# Editing a minibinder against a metal-sulfur cluster biosynthetic enzyme

The target is a bacterial metal-sulfur cluster biosynthetic enzyme, or possibly one domain of it. Its site spans loops and short helical stretches, mixing acidic side chains with nonpolar ones.

Target sequence: MNQVESRAWDALRNVYDPELAIDIVALGLVYAVRDEGDEVVLEITLTTPGCPVAETIPEDARAAVAEAVGPDKQVRVEIVWDPPWTPDLMEPEAAEALGFG

Starting binder sequence: SPAAEKRELEDVFMALLEVLKHARYMSKAEVVRSLRRIRDEVTLREVRRIVDEAIRRVERAGSVEEIKEAIREALFRVYAEILRVKKR

Folding the sequences together gives this model.
């Protein structure tokens, strides 16, 4: 329990921050994935509030999860600001994978 | 203090990230000016060195991509410092 949520989490690993080139799960931007029956709700934050006009992450996340969970589920993204994102939320291996140095 | 050091590192990280996220909408001069404002508030010598190197790279950059790469490297070096302090 729950396979829908597991597929959604896996799909979100294919969604990247275009500036950092880190997937949004490793970056710590995904706060929750909830299967609520007919709907899967994604609680996602952003690294910088009030930032770029053309932020692509919410729609990229919605689309990736929709493909993974199938046509019988609606996918809704909630942008959440509490708690504010900090770099402490990143998986430590993510920064190393980007090749310091 | 370690708490003050961690706070400064996180503040610098967030400020650099804001510059990175806006870089394609900024001139080179605006990027340099923003990085200098960050540098002017830094008290940690290693972090000041990281930001100074980013400024020099941006000044010599020939494209937005090179500007973003300079800032991204500074971000990752500051992040490495955050991890070092956190493990203590």
């Amino acid at each position: 329990m729950n396979q829908v949520e597991s597929r959604a989490w896996d799909a979100l690993r294919n969604v990247y921050d275009p500036e950092l080139a880190i997937d949004i799960v490793a970056l710590g931007l995904v706060y929750a994935v909830r299967d609520e029956g007919d709907e899967v709700v994604l609680e996602i934050t952003l690294t910088t509030p009030g930032c770029p006009v053309a932020e692509t992450i919410p729609e990229d996340a919605r689309a990736a999860v929709a493909e993974a969970v199938g046509p019988d589920k609606q996918v809704r993204v909630e942008i959440v600001w509490d708690p504010p994102w900090t770099p402490d939320l990143m998986e430590p291996e993510a920064a190393e994978a980007l090749g310091f140095g | 203090s370690p708490a003050a050091e961690k706070r400064e590192l996180e503040d610098v990280f967030m400020a650099l990230l804001e510059v990175l996220k806006h870089a394609r909408y900024m001139s080179k001069a605006e990027v340099v000016r923003s990085l200098r404002r960050i540098r002017d508030e830094v008290t940690l010598r290693e972090v000041r060195r990281i930001v100074d190197e980013a400024i020099r790279r941006v000044e010599r950059a020939g494209s937005v991509e090179e500007i973003k790469e300079a800032i991204r490297e500074a971000l990752f070096r500051v992040y490495a410092e955050i991890l070092r302090v956190k493990k203590r």

The 88-residue binder meets this site with its helix 1 (including positions 6 to 22) and helix 4 (including positions 68 to 86). All structures and binding outcomes here are computed, and none has been tested experimentally. Each variant is compared with the template, the best design so far, which is initially the starting binder.

## L20R and H22V

Problem: Binder Leu20 rests against target Glu19, while binder His22 has no steady partner. What is the expected effect of L20R with H22V?

Solution: They are expected to diminish binding greatly, and the model finds no reliable placement. Arginine might seem suited to a nearby glutamate, but losing leucine's nonpolar surface may matter more. The two edits cannot be separated here.

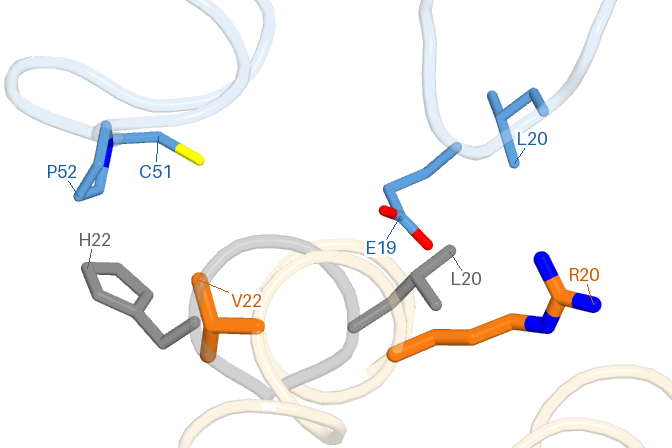
L20R and H22V near target Glu19, Leu20, Cys51 and Pro52, with old side chains gray, new ones orange and target residues blue. Each close-up shows one of several predicted models, with close polar atoms joined by dashes; some don't hold up in repeat predictions, and the text doesn't count them.

## K6H and R72E

Problem: Binder Lys6 forms a salt bridge with target Asp88, and binder Arg72 hydrogen-bonds to the backbone of target Glu19. Is the K6H, R72E variant a stronger or weaker binder than the template?

Solution: Weaker, by prediction. His6 only grazes target Asp88, and Glu72 only grazes target Glu19, Gly99 and Gly101. Removing positive charge beside acidic residues probably costs more than is recovered elsewhere, even with a new salt bridge from binder Arg24 to target Glu19.

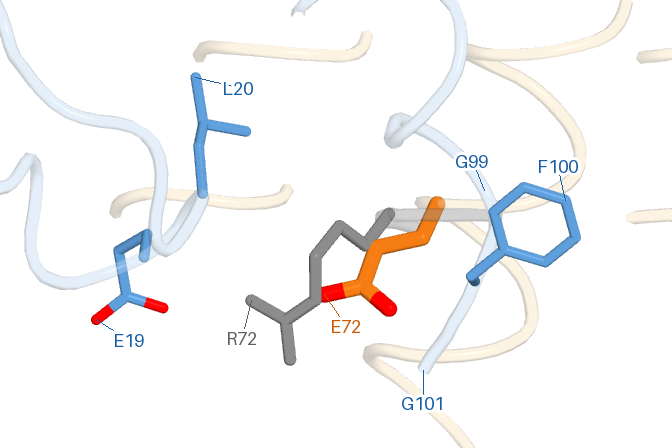
R72E with target Glu19, Leu20, Gly99, Phe100 and Gly101.

## L20N

Problem: Binder Leu20 lies against target Glu19. Would the L20N variant outcompete the template for the target?

Solution: No, it is predicted to lose badly, and its position on the target is uncertain. Asparagine is close to leucine in size but polar, so this lone edit suggests that the position needs a nonpolar side chain.

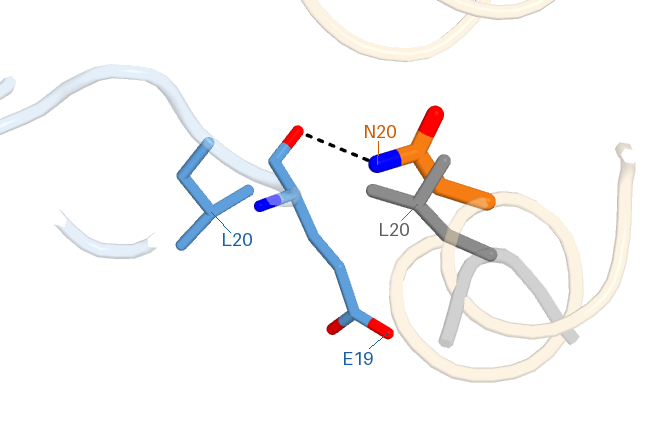
L20N beside target Glu19 and Leu20.

## L17I

Problem: Binder Leu17 touches target Leu20, Thr47 and Trp85. How would you describe the impact of L17I on binding?

Solution: Negligible, the model suggests, so the template stays. Ile17 keeps target Thr47 and Trp85 and trades target Leu20 for Thr48. A similarly sized aliphatic side chain apparently does much the same job.

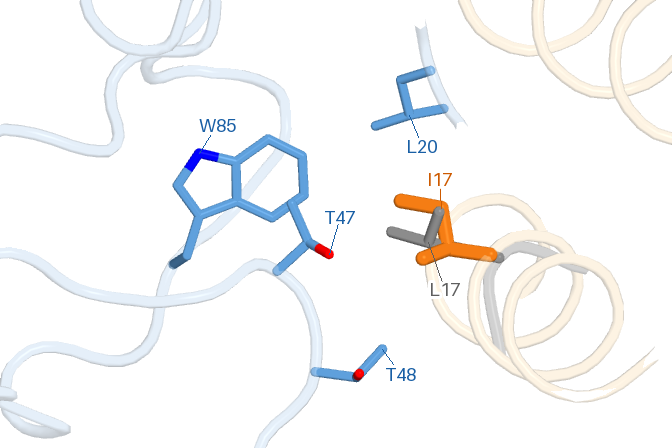
L17I among target Leu20, Thr47, Thr48 and Trp85.

## K21Y and H22Y

Problem: Binder Lys21 makes a salt bridge with target Asp17 and touches target Glu19 and Cys51. Binder His22 makes no steady contact. Are K21Y and H22Y likely to strengthen binding?

Solution: Yes, the predicted gain is large, and this variant becomes the template. Tyr21 hydrogen-bonds to target Asp17 and Thr47 and lies against Asp17, Glu19, Cys51, Pro52 and Val53. Tyr22 hydrogen-bonds to the backbone of target Gly50 and leans on Pro52. Rings that cover nonpolar surface while offering a hydroxyl plausibly outweigh the lost salt bridge, though each edit's share is unknown.

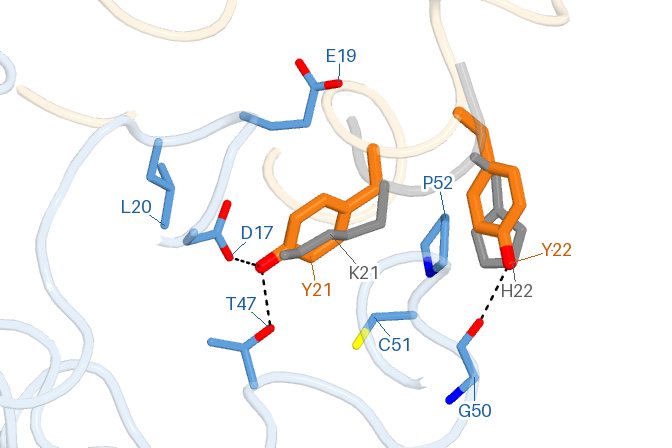
K21Y and H22Y with target Asp17, Glu19, Thr47, Gly50, Cys51 and Pro52.

## L75I

Problem: Binder Leu75 only brushes target Leu20. Does L75I leave binding intact?

Solution: Yes, and it improves predicted binding, so the edit joins the template. Ile75 settles against target Leu20, although binder Arg72 loses a salt bridge to target Glu19 that appeared with the tyrosines. Branching nearer the backbone probably puts nonpolar bulk where the target's leucine can reach it.

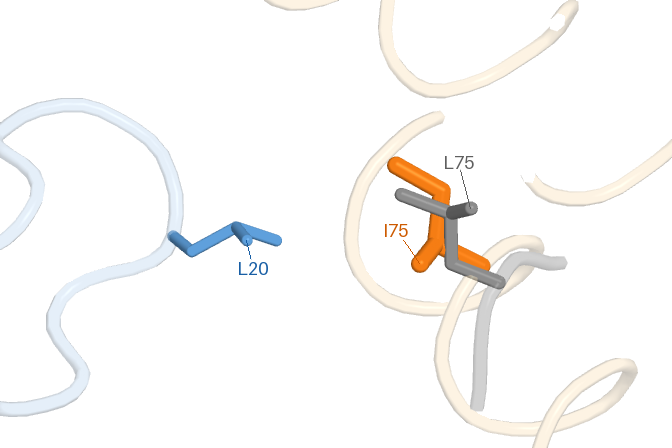
L75I next to target Leu20.

## F76E and Y79R

Problem: Binder Phe76 contacts target Ile22, Leu98 and Phe100, and binder Tyr79 contacts target Pro87, Met90 and Ala95. What effect should we expect from F76E with Y79R?

Solution: A large loss of binding is expected, and no dependable complex emerges. Both edits put charge against a nonpolar patch, where shedding water would be costly. Either or both could be responsible.

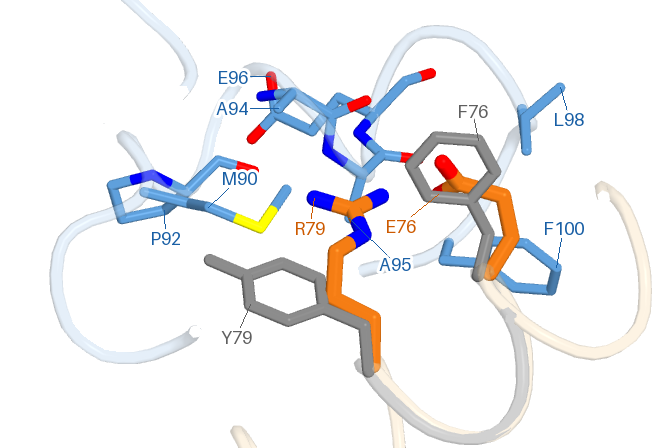
F76E and Y79R laid onto the template's pose, near target Met90, Ala95, Leu98 and Phe100.

## Y21F and F76H

Problem: Binder Tyr21 hydrogen-bonds to target Asp17 and Thr47, while binder Phe76 sits against target Ile22, Leu98 and Phe100. Is the Y21F, F76H variant stronger or weaker than the template?

Solution: Far weaker in the prediction, with no trustworthy placement. Phenylalanine lacks the hydroxyl for those hydrogen bonds, and histidine brings polarity to a greasy patch. Both are plausible causes.

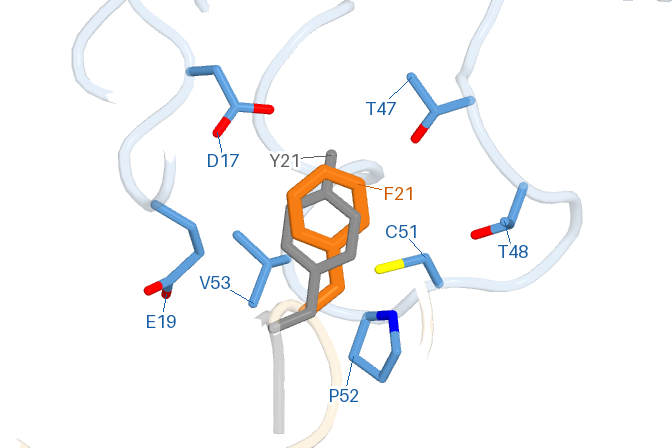
Y21F with target Asp17, Glu19, Thr47, Cys51, Pro52 and Val53.

## M14L and Y21M

Problem: Binder Met14 touches target Trp85, and binder Tyr21 bridges target Asp17 and Thr47. Would a variant with M14L and Y21M outcompete the template?

Solution: No, it is predicted to fall far behind, and the model cannot dock it reliably. Methionine offers neither tyrosine's flat ring nor its hydroxyl, which may explain the loss, although M14L could contribute.

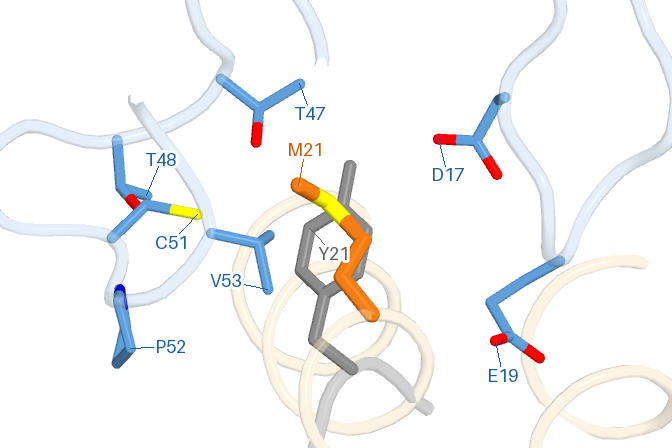
Y21M with target Asp17, Glu19, Thr47, Cys51, Pro52 and Val53.

## E10Q and Y22D

Problem: Binder Glu10 sits near the like charge of target Asp88. Binder Tyr22 engages target Gly50 and Pro52. How would you describe the impact of E10Q with Y22D?

Solution: Most likely negligible, as modelled, and neither edit is kept. Gln10 hydrogen-bonds to target Asp88, while Asp22 has no steady partner. Relief of repulsion may offset the lost ring, or both changes may simply matter little.

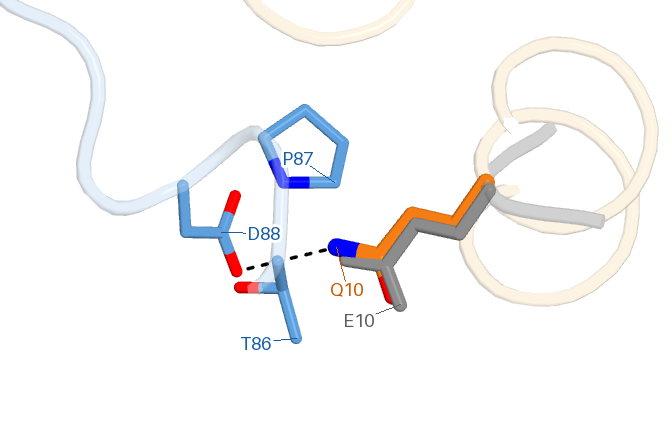
E10Q near target Thr86, Pro87 and Asp88.

## Y21N and Y79M

Problem: Binder Tyr21 hydrogen-bonds to target Asp17 and Thr47, and binder Tyr79 rests on target Pro87, Met90 and Ala95. Are Y21N and Y79M likely to strengthen binding?

Solution: No, they are predicted to weaken it sharply. Asn21 retains only target Cys51 and Val53 and is probably too short to make tyrosine's hydrogen bonds. Met79 touches target Ile22, Met90, Ala94 and Ala95 but leaves Pro87, so it may share the blame.

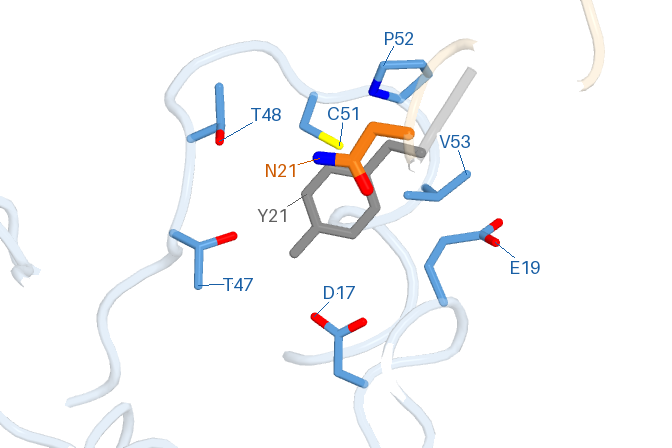
Y21N with target Asp17, Thr47, Cys51, Pro52 and Val53.

## L20H

Problem: In this template, binder Leu20 touches both target Glu19 and target Leu20. Does L20H leave binding intact?

Solution: No, it severely impairs predicted binding. His20 keeps only target Glu19. Nearby, binder Tyr21 loses its packing against target Asp17 and Val53, and binder Tyr22 leaves target Pro52. Binder Arg72 gains a hydrogen bond to the backbone of target Leu20, but the polar ring seems to unsettle a whole stretch of helix 1.

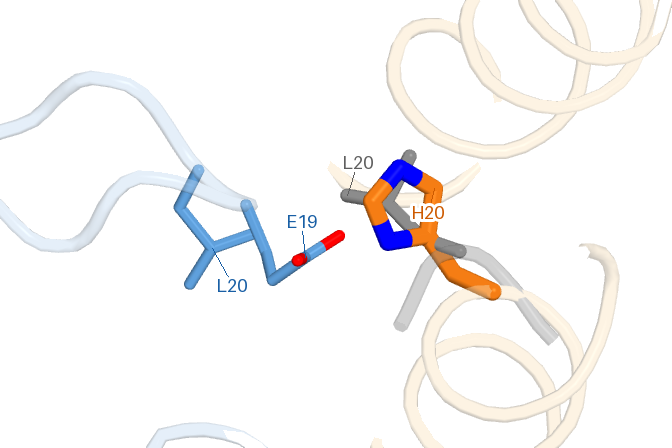
L20H beside target Glu19 and Leu20.

## L17N

Problem: Binder Leu17 now lies against target Leu20 and Thr47. What is the expected effect of L17N?

Solution: It is expected to diminish binding greatly, leaving no convincing bound arrangement. Since isoleucine is tolerated here, the likely trouble is a polar amide in a spot that favors hydrocarbon.

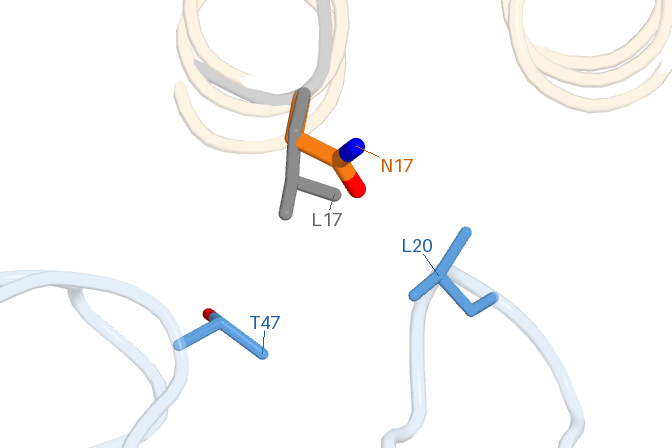
L17N laid onto the template's pose, near target Leu20 and Thr47.

## L20K and F76Y

Problem: Binder Leu20 contacts target Glu19 and Leu20, and binder Phe76 contacts target Ile22, Leu98 and Phe100. Is the L20K, F76Y variant stronger or weaker than the template?

Solution: Much weaker, by prediction, and its placement is unresolved. Lysine fits the pattern of polar residues faring poorly at binder position 20. The added hydroxyl at position 76 cannot be judged separately.

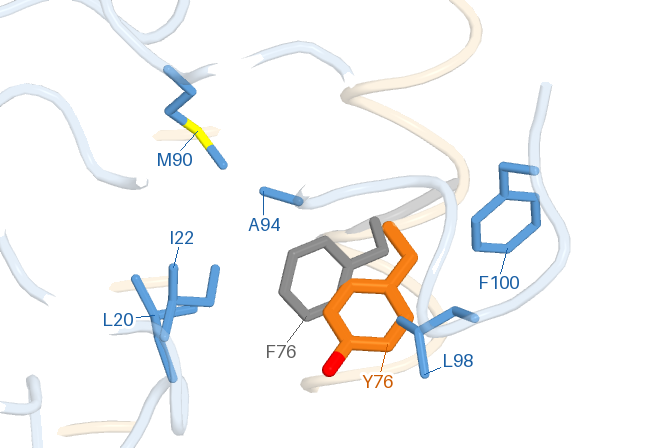
F76Y laid onto the template's pose, among target Leu20, Ile22, Met90, Ala94, Leu98 and Phe100.

## F13I and A80F

Problem: Binder Phe13 rests on target Trp85, Pro87 and Met90, while binder Ala80 has no steady contact. Would a variant with F13I and A80F outcompete the template?

Solution: No, it is predicted to lose by a wide margin. Ile13 meets target Trp81 instead, Phe80 finds no lasting partner, and contacts with target Thr47, Pro52 and Pro87 disappear elsewhere. The binder appears to shift, perhaps because the ring at position 13 helps seat it, though the added bulk at 80 may also matter.

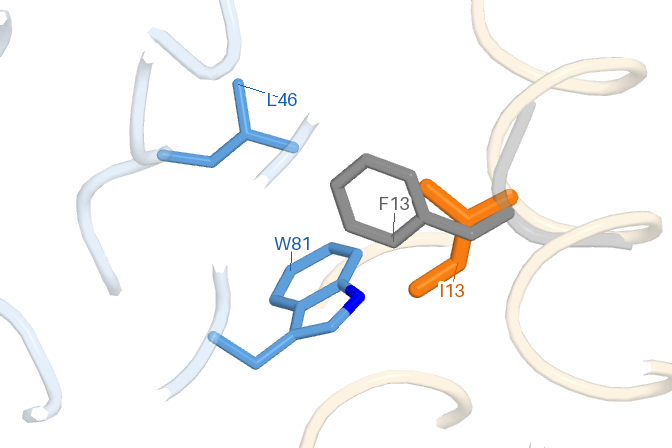
F13I with the old binder laid onto the new pose, near target Leu46 and Trp81.

## L17F and Y22L

Problem: Binder Leu17 touches target Leu20 and Thr47, and binder Tyr22 engages target Gly50 and Pro52. How would you describe the impact of L17F with Y22L?

Solution: Strongly negative, in the model. Phe17 keeps leucine's partners and adds target Trp85, while Leu22 holds nothing steadily. Binder Tyr21 loses target Pro52, and binder Ile75 loses target Leu20. The larger ring may wedge its neighbors away, although this pair does not isolate it.

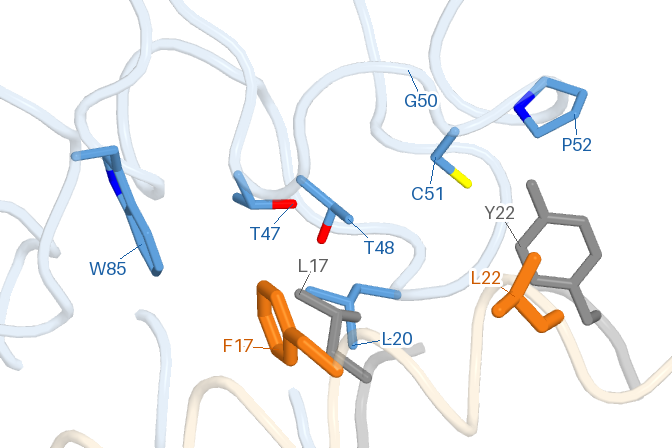
L17F and Y22L with target Leu20, Thr47, Gly50, Pro52 and Trp85.

## Y79F and R84K

Problem: Binder Tyr79 contacts target Pro87, Met90 and Ala95, while binder Arg84 has no steady partner. Are Y79F and R84K likely to strengthen binding?

Solution: Yes, predicted binding improves, and both edits enter the template. Phe79 keeps tyrosine's partners and adds target Pro92 and Ala94, and binder Phe76 also reaches target Ala94. Without a hydroxyl, the ring may sit more snugly in this nonpolar patch. Lys84 makes no steady contact, but an indirect contribution remains possible.

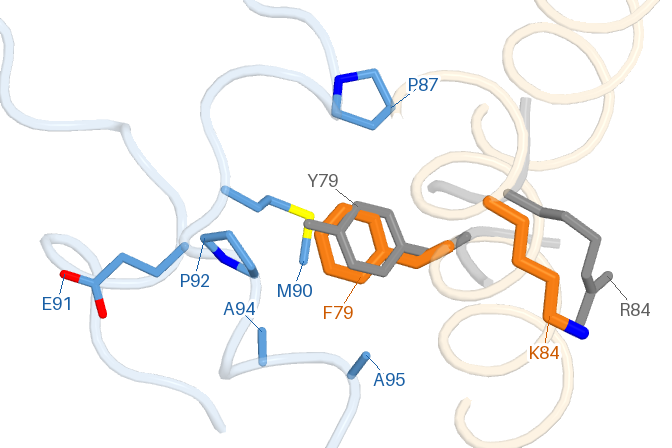
Y79F and R84K with target Pro87, Met90, Pro92, Ala94 and Ala95.

## Y22D and F76L

Problem: Binder Tyr22 engages target Gly50 and Pro52, and binder Phe76 now touches target Leu20, Ile22, Ala94 and Leu98. Do Y22D and F76L leave binding intact?

Solution: Yes, predicted binding is essentially unchanged, and the template stays. Asp22 has no steady contact, and Leu76 keeps only target Leu98. The contacts do not explain why these losses cost so little, but the outcome suggests that neither ring is indispensable.

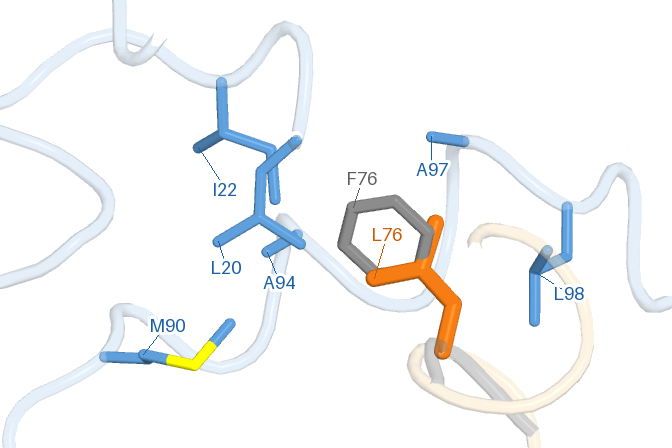
F76L among target Leu20, Ile22, Met90, Ala94, Ala97 and Leu98.

## What this target wants from a binder

The best design carries K21Y, H22Y, L75I, Y79F and R84K. It is predicted to bind far better than the start, with a confidently modelled interface.

Final binder sequence: SPAAEKRELEDVFMALLEVLYYARYMSKAEVVRSLRRIRDEVTLREVRRIVDEAIRRVERAGSVEEIKEAIREAIFRVFAEILKVKKR

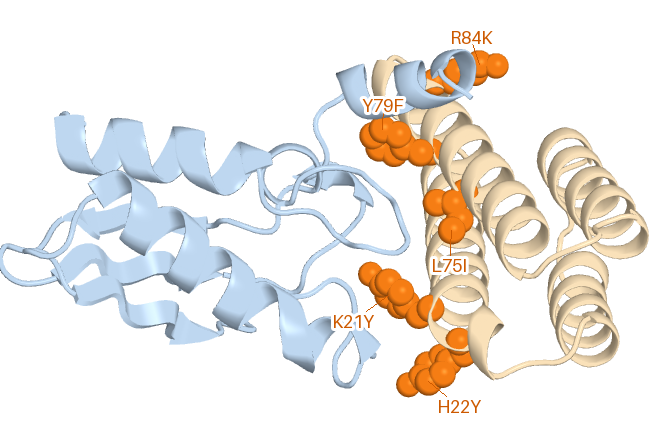
The whole final complex, with the target pale blue, the binder pale orange and side chains that differ from the start as orange spheres.

On binder helix 1, the predictions favor leucine at 20 and leucine or isoleucine at 17, facing the region around target Leu20. They favor tyrosine at 21, where the ring meets target Cys51, Pro52 and Val53 and the hydroxyl can reach target Asp17 and Thr47. Every variant replacing that tyrosine fares far worse, though each also carries another edit. Phenylalanine at 13, against target Trp85, Pro87 and Met90, looks worth keeping, while position 22 appears more forgiving.

On binder helix 4, the predictions favor nonpolar side chains: isoleucine at 75 against target Leu20, phenylalanine or perhaps leucine at 76 against target Leu98, and phenylalanine at 79 in the patch from target Pro87 to Ala95. Keeping binder Lys6 and Arg72 near target Asp88 and Glu19 is also favored, on evidence from editing them together.

The clearest thing to avoid is a polar side chain at binder position 17 or 20. Paired edits also caution against charge at 20, 76 or 79, a bulky ring at 17, and negative charge at 72. Overall, the models favor a closely fitted nonpolar center, a tyrosine that both packs and hydrogen-bonds, and positive charges beside the target's acidic residues.